Interviewer: A methionine on a strand, with loops of greasy side chains nearby, marks this site on carbon monoxide dehydrogenase from Chloroflexota.

The target sequence is: MKPELRILSLPCINSLEILLDFVYQRVIDSSLRNVWASITDPCVVEVHLPGQASVTKTGDKKYRVSFKISVGFFRPTVNINVHLSGIVNQASVDIEVTGKSMGAAVCGVGTIVIAPTDVGLTNLEINAEVQSSGLLNNVDDSKIKTATAEFIDAYLSKVETV

The starting design, a 90-residue minibinder, is: NKKKLTKIDKFLIDIMKELTDNIIKMLKKKIKNLKKDLSKEDKQEDKDMYMLFKYLFKVLKEMKISKEDYKKYKKIVELGKELYLKSLKN

Predicted complex (target, then binder):
């Protein structure tokens, strides 16, 4: 009936019933090759993530990503687990992201699609579904979408400056 | 040298303001159910959470907030401190 729902029955989606649709699109002032590397190459991800980022391989196309964010003078570490699958080189990748911190858990499952534009830039689209538990269940969906988009915007803006 | 609030700061402030009662309930539950065999990562998480609430409370105190809200934010910091200190003993 709905193919996207079959994908979402996979390991990071659990008994929680609230799923948030996340859609993002941006034309990036960088080549297709550079944008692809910023998604799939651990060394490139480490360069573009804020503060002392590290990406450690934990299995086949599985990674633990660690970076610091700035909250005033406090620099907490964010840890997430990433699994890449369905890779079509320089075109698309399926991504699963999980993270747990401070009484909240987040799971995201989606697809990132890139394509060249007529003028040699890169169009990027993300279609994902996000599930949260704990404290984040009570946060307005629009605030989560905005925060997620702002993080992605900042990341991709770094891609444009290298 | 006064720094402007970042987008992350504003998001976390909004979370603390909107979910004050939920945060209090969560902290009380964690203190009640505190395990004896906490990992190093679990202890670090409790420390980070306490430090985060302290910072957010400092920011919130500079805003005009009601006495009721002030007491709840202070309670969050107190519970966060209690959780962290107890986690160190385990």
């Amino acid at each position: 009936m709905k193919p996207e729902l079959r994908i979402l029955s996979l390991p990071c989606i659990n008994s929680l019933e609230i799923l948030l649709d996340f859609v993002y699109q941006r034309v990036i002032d960088s080549s297709l090759r550079n944008v692809w590397a910023s998604i799939t190459d651990p060394c490139v991800v480490e360069v573009h993530l804020p503060g002392q980022a590290s990406v450690t391989k934990t299995g086949d196309k599985k990674y633990r990503v660690s970076f610091k964010i700035s909250v005033g003078f406090f620099r907490p570490t964010v840890n997430i687990n990433v699994h890449l699958s369905g890779i079509v080189n320089q075109a698309s990748v399926d991504i699963e992201v999980t993270g747990k911190s401070m009484g909240a858990a987040v799971c995201g499952v989606g697809t990132i699609v890139i394509a060249p534009t007529d003028v040699g830039l890169t169009n990027l689209e993300i279609n994902a579904e996000v599930q949260s538990s704990g404290l984040l269940n009570n946060v307005d969906d629009s605030k989560i979408k905005t925060a997620t988009a702002e993080f992605i915007d900042a990341y991709l803006s770094k891609v444009e400056t290298v | 040298n006064k720094k402007k609030l970042t987008k992350i700061d504003k998001f976390l402030i909004d979370i603390m303001k909107e979910l004050t009662d939920n945060i209090i309930k969560m902290l009380k539950k964690k203190i009640k159910n505190l395990k004896k065999d906490l990992s190093k990562e679990d202890k670090q998480e409790d420390k980070d959470m306490y430090m985060l609430f302290k910072y957010l409370f400092k920011v919130l105190k500079e805003m005009k907030i009601s006495k009721e809200d002030y007491k709840k934010y202070k309670k969050i910091v107190e519970l966060g401190k209690e959780l962290y200190l107890k986690s160190l003993k385990n």

How do they meet?

Designer: Every structure and outcome here is a computed prediction, not a laboratory measurement. The binder's first helix lies against target residues including L135, V139 and K143. Its second helix covers the target's F74 and that methionine, M102. Each candidate is compared with the incumbent, the best design so far.

Interviewer: The binder's D48, on the second helix, rests against target F74. How do you rate D48->Y?

Designer: Neutral, most likely, so the starting design stays. The modelled tyrosine reaches target P76 as well as F74, but binder L52 loses touch with F74. The gain and loss may cancel.

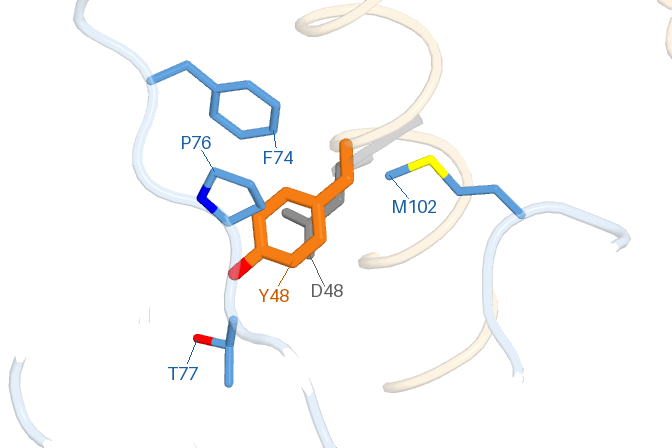
D48->Y, with the old side chain gray, the new one orange, and target F74, P76, T77 and M102 blue. Only one of the repeated predictions is pictured each time, with dashes for its possible hydrogen bonds; a bond that most other predictions lack is treated as absent in the text.

Interviewer: On the first helix, binder E18 lies along target K143 and forms a salt bridge with it. What does E18->W do to recognition?

Designer: Recognition is predicted to suffer, and E18 stays. The tryptophan cannot be placed reliably, so its contacts offer no explanation, though giving up the charge pair is a plausible cost.

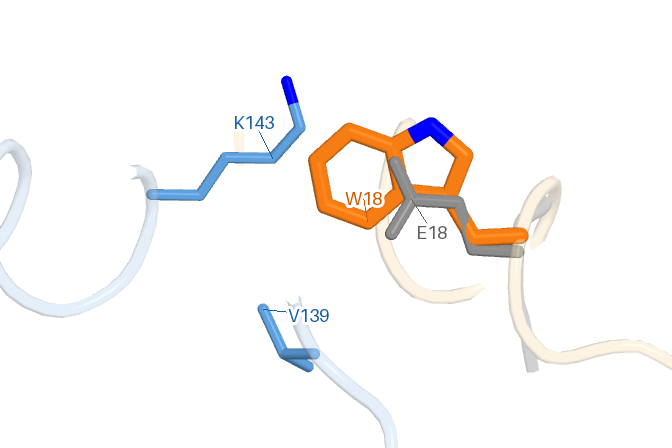
E18->W beside target V139 and K143.

Interviewer: Binder I15 touches target V139, E18 pairs with K143, and M51, on the second helix, meets F74. Do I15->L, E18->L and M51->A together disrupt association?

Designer: Yes, predicted association weakens, and none is kept. L15 and A51 retain their partners, while L18 only grazes target N138 and V139. The missing salt bridge is again a suspect, but the three substitutions cannot be judged separately.

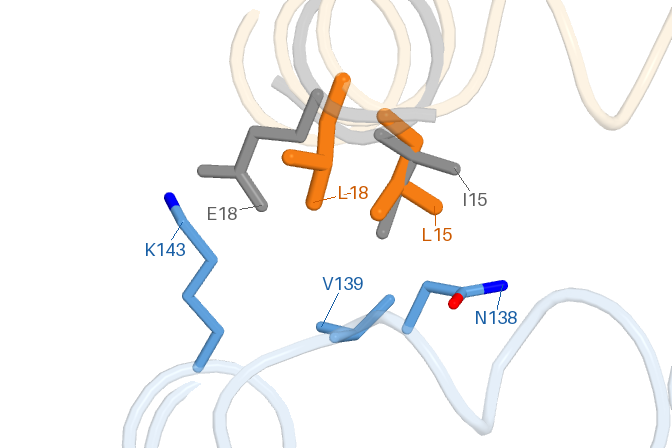
E18->L and I15->L with target N138, V139 and K143.

Interviewer: F11, on the binder's first helix, sits against target K143 and A147. If F11->Y were the only difference, would binding remain the same?

Designer: No, it is expected to decrease, so F11 remains. The tyrosine's position is uncertain. Its hydroxyl might be costly to bury without a partner, but that is only a chemical guess.

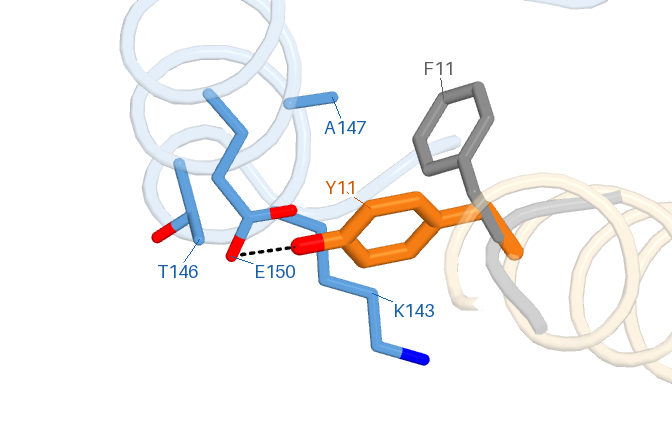
F11->Y near target K143, T146, A147 and E150.

Interviewer: Farther along that helix, M26 touches target L135. Does M26->F sacrifice binding strength?

Designer: No, predicted strength improves greatly, and this candidate becomes the incumbent. The ring meets target G134 as well as L135. Glycine has no side chain, so it may offer a flat stretch of backbone to lie against. Elsewhere, binder K3, F11 and L19 pick up target F73, L136 and V139 respectively, while some packing disappears, including binder E45 on M102 and L52 on F74. Part of the benefit may come from the whole interface settling differently.

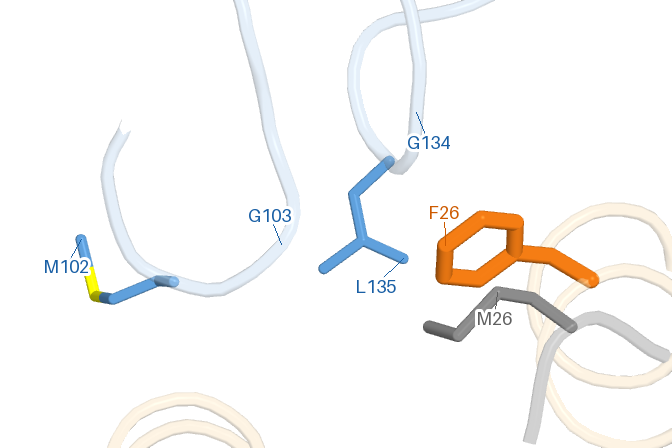
M26->F with target M102, G103, G134 and L135.

Interviewer: In this incumbent, E45 on the second helix leans on target K100. Could E45->I give a tighter hold?

Designer: No, the computed hold is looser, and the substitution is dropped. Isoleucine still touches K100, but binder E41 loses its salt bridge to that lysine, and binder K3 leaves F73. An acidic side chain probably suits this positively charged spot better.

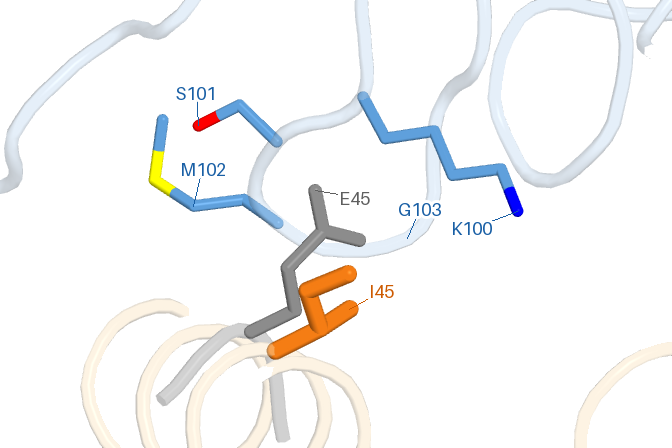
E45->I alongside target K100, S101, M102 and G103.

Interviewer: Binder D48 now contacts target F74, P76 and M102. How do you rate D48->F?

Designer: Very harmful, most likely, so D48 stays. The modelled ring finds no lasting contact with the target. Binder F11 also loses L136, and F26 shifts from G134 to G103, suggesting a disturbance that reaches the other helix.

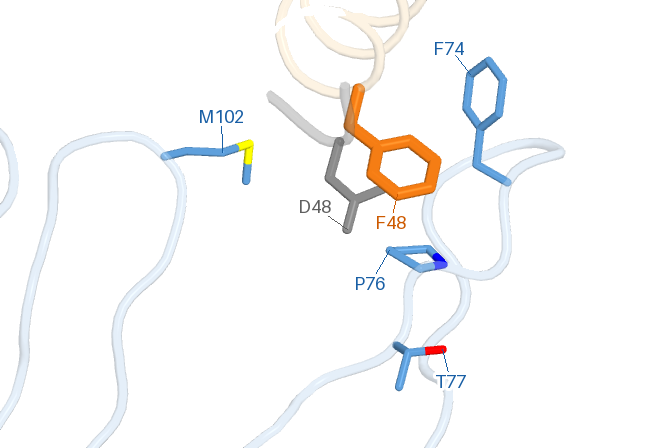
D48->F with target F74, P76, T77 and M102.

Interviewer: With that same aspartate against F74, P76 and M102, I wonder how D48->I affects recognition.

Designer: It suffers badly in the prediction, and the incumbent stands. Isoleucine keeps F74 and M102 but misses P76, and the contacts with target L136 and G134 vanish again. Bulk alone seems an incomplete explanation, since tyrosine is tolerated in the starting design. A polar group or contact with P76 may matter, as aspartate and tyrosine offer both.

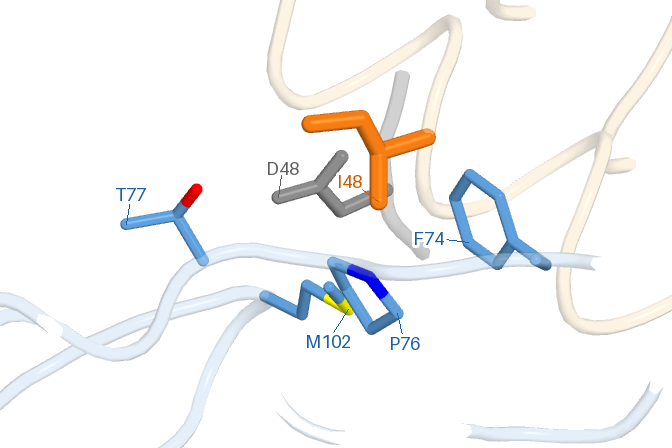
D48->I amid target F74, P76, T77 and M102.

Interviewer: L19, on the binder's first helix, rests on target N138 and V139. Does L19->F disrupt association?

Designer: No, predicted association is about the same, and L19 is retained. Phenylalanine keeps both partners and adds target D140 and K143. However, the salt bridges from binder D14 to K143 and E41 to K100 break, and binder E18 ends up near the like charge of D140. Poorer electrostatics may offset the extra packing.

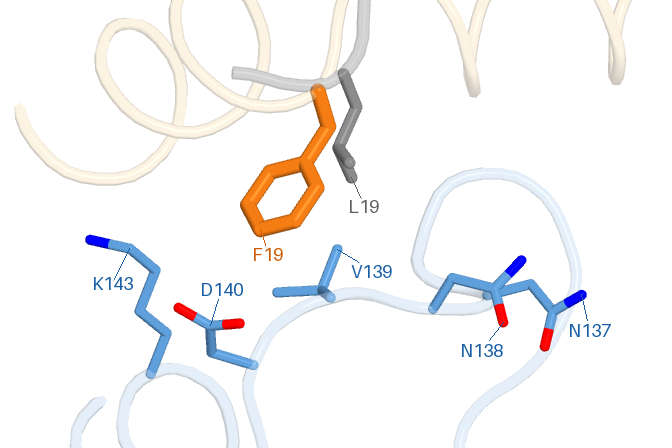
L19->F beside target N138, V139, D140 and K143.

Interviewer: Binder F53 reaches from the second helix to target L135. With F53->A as the only change, would binding stay the same?

Designer: No, it is predicted to fall sharply, so F53 stays. Alanine makes no stable target contact, and binder K3, F11 and L19 lose F73, L136 and V139. The large ring probably both covers L135 and helps hold the helices in position.

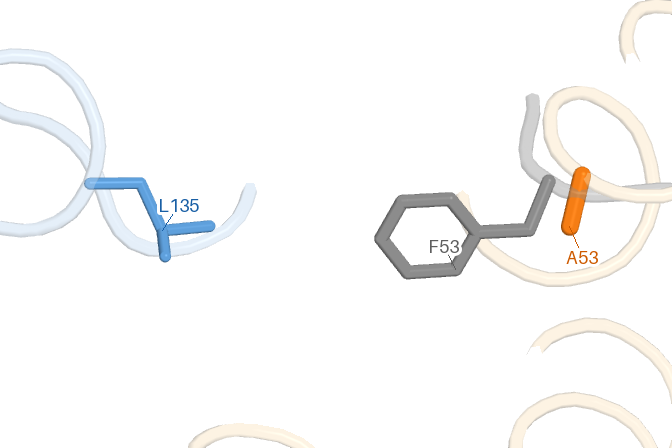
F53->A next to target L135.

Interviewer: On the first helix, D9 hydrogen-bonds to the backbone of target G72, F11 contacts L136, K143 and A147, and E18 pairs with K143. Does combining D9->A, F11->I and E18->F sacrifice strength?

Designer: Yes, a great deal of predicted strength, and all three are discarded. None of the new side chains has a dependable placement. Removing a hydrogen bond, an aromatic ring and a salt bridge at once could explain it, but no single substitution can take the blame.

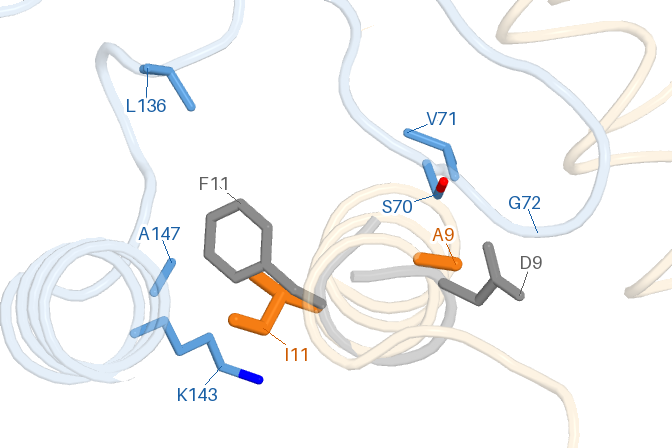
F11->I and D9->A with target G72, L136, K143 and A147.

Interviewer: On the second helix, D48 touches target F74, P76 and M102, F53 covers L135, and Y55 lies on V71 and G72. Could D48->L, F53->M and Y55->N tighten the hold?

Designer: No, the modelled hold is much looser, leaving the incumbent unchanged. L48 keeps only M102, M53 just brushes L135, and N55 meets F74 instead of V71 and G72. Thinner packing is a likely cause, consistent with the earlier losses at 48 and 53, though each substitution's share is unknown.

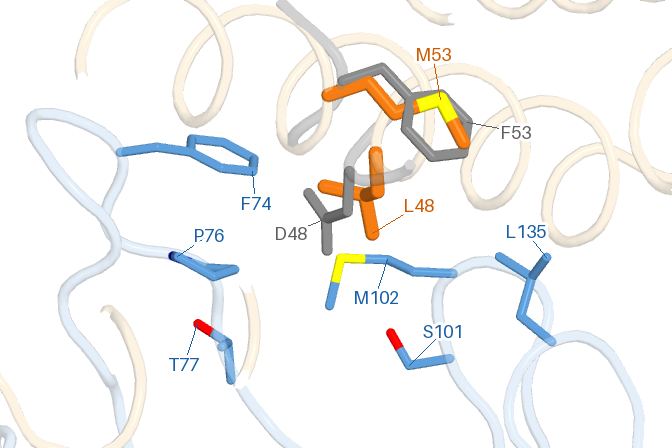
D48->L and F53->M near target F74, P76, M102 and L135.

Interviewer: L12, on the binder's first helix, contacts target V71. What is your rating of L12->F?

Designer: Beneficial, most likely, and it joins F26 in a new incumbent. The modelled ring keeps V71 and extends to target M102. Spanning those hydrophobic side chains apparently outweighs the loss of binder E41's salt bridge to K100 and M49's contact with L135.

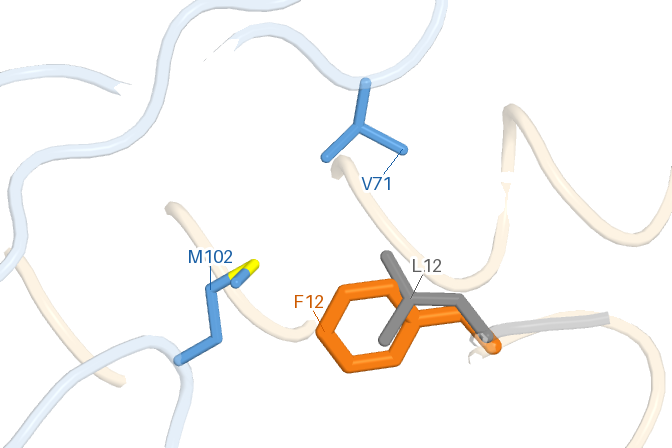
L12->F with target V71 and M102.

Interviewer: Binder D9 still has its hydrogen bond to the backbone of target G72. Can you help me understand what D9->M does to recognition?

Designer: Predicted recognition looks essentially the same, so D9 stays. Methionine trades that bond for packing against target V71, while binder D48 gains a hydrogen bond to the T77 backbone and L52 regains F74. The G72 bond seems replaceable when other contacts compensate.

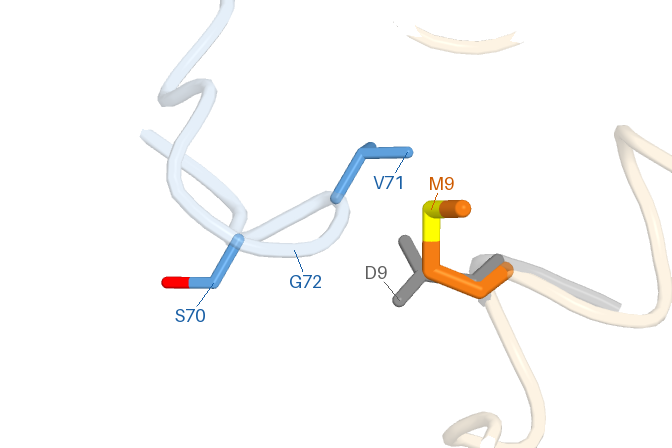
D9->M beside target S70, V71 and G72.

Interviewer: Binder F26 lies on target G134 and L135, K35 sits in a binder loop with no consistent target contact, and E45 touches target K100. Do F26->L, K35->P and E45->D disrupt association?

Designer: No, association is predicted to improve, and all three are carried forward. D45 nestles against target K100, S101 and M102 and hydrogen-bonds to the backbone of M102 and G103. L26 keeps only G134, and P35 still has no steady partner. Binder D48 bonds to the T77 backbone but leaves F74, and F12 leaves V71. The shorter acid may fit the backbone better, and proline may stiffen the loop, but neither effect is isolated.

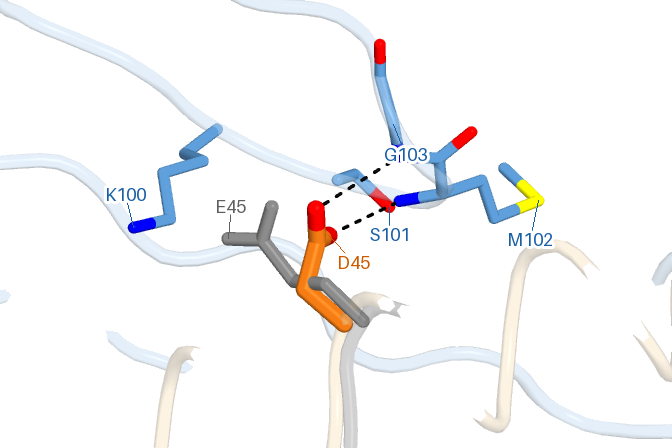
E45->D with target K100, S101, M102 and G103.

Interviewer: Which design comes out best overall?

Designer: That one, carrying L12->F, M26->L, K35->P and E45->D relative to the start. It is predicted to bind far better than the starting design, with a confidently modelled interface.

Its sequence is: NKKKLTKIDKFFIDIMKELTDNIIKLLKKKIKNLPKDLSKEDKQDDKDMYMLFKYLFKVLKEMKISKEDYKKYKKIVELGKELYLKSLKN

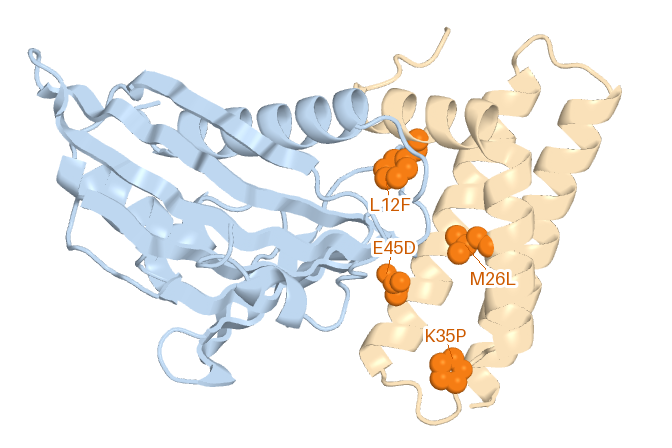
The final complex, with the target pale blue, the binder pale orange and side chains that differ from the start as orange spheres.

Interviewer: So what does this target want from a binder?

Designer: The predictions favor a hydrophobic center with well-placed phenylalanines: binder F11 against target L136, K143 and A147, F12 against M102 and L135, and F53 against L135. At binder position 26, they favor a hydrophobic side chain that reaches target G134, as phenylalanine and leucine both do.

Around that center they favor acids. Binder D14 and E18 pair with target K143, E41 with R64, and D42 with K100, while the short aspartates at 45 and 48 hydrogen-bond to the target's backbone.

They argue against making binder positions 18, 45 or 48 purely hydrophobic, adding a hydroxyl to F11, or trimming F53 to alanine. Extra contact at one position is not enough, as tyrosine at 48 and phenylalanine at 19 suggest, so each gain has to be weighed against what the rest of the interface gives up.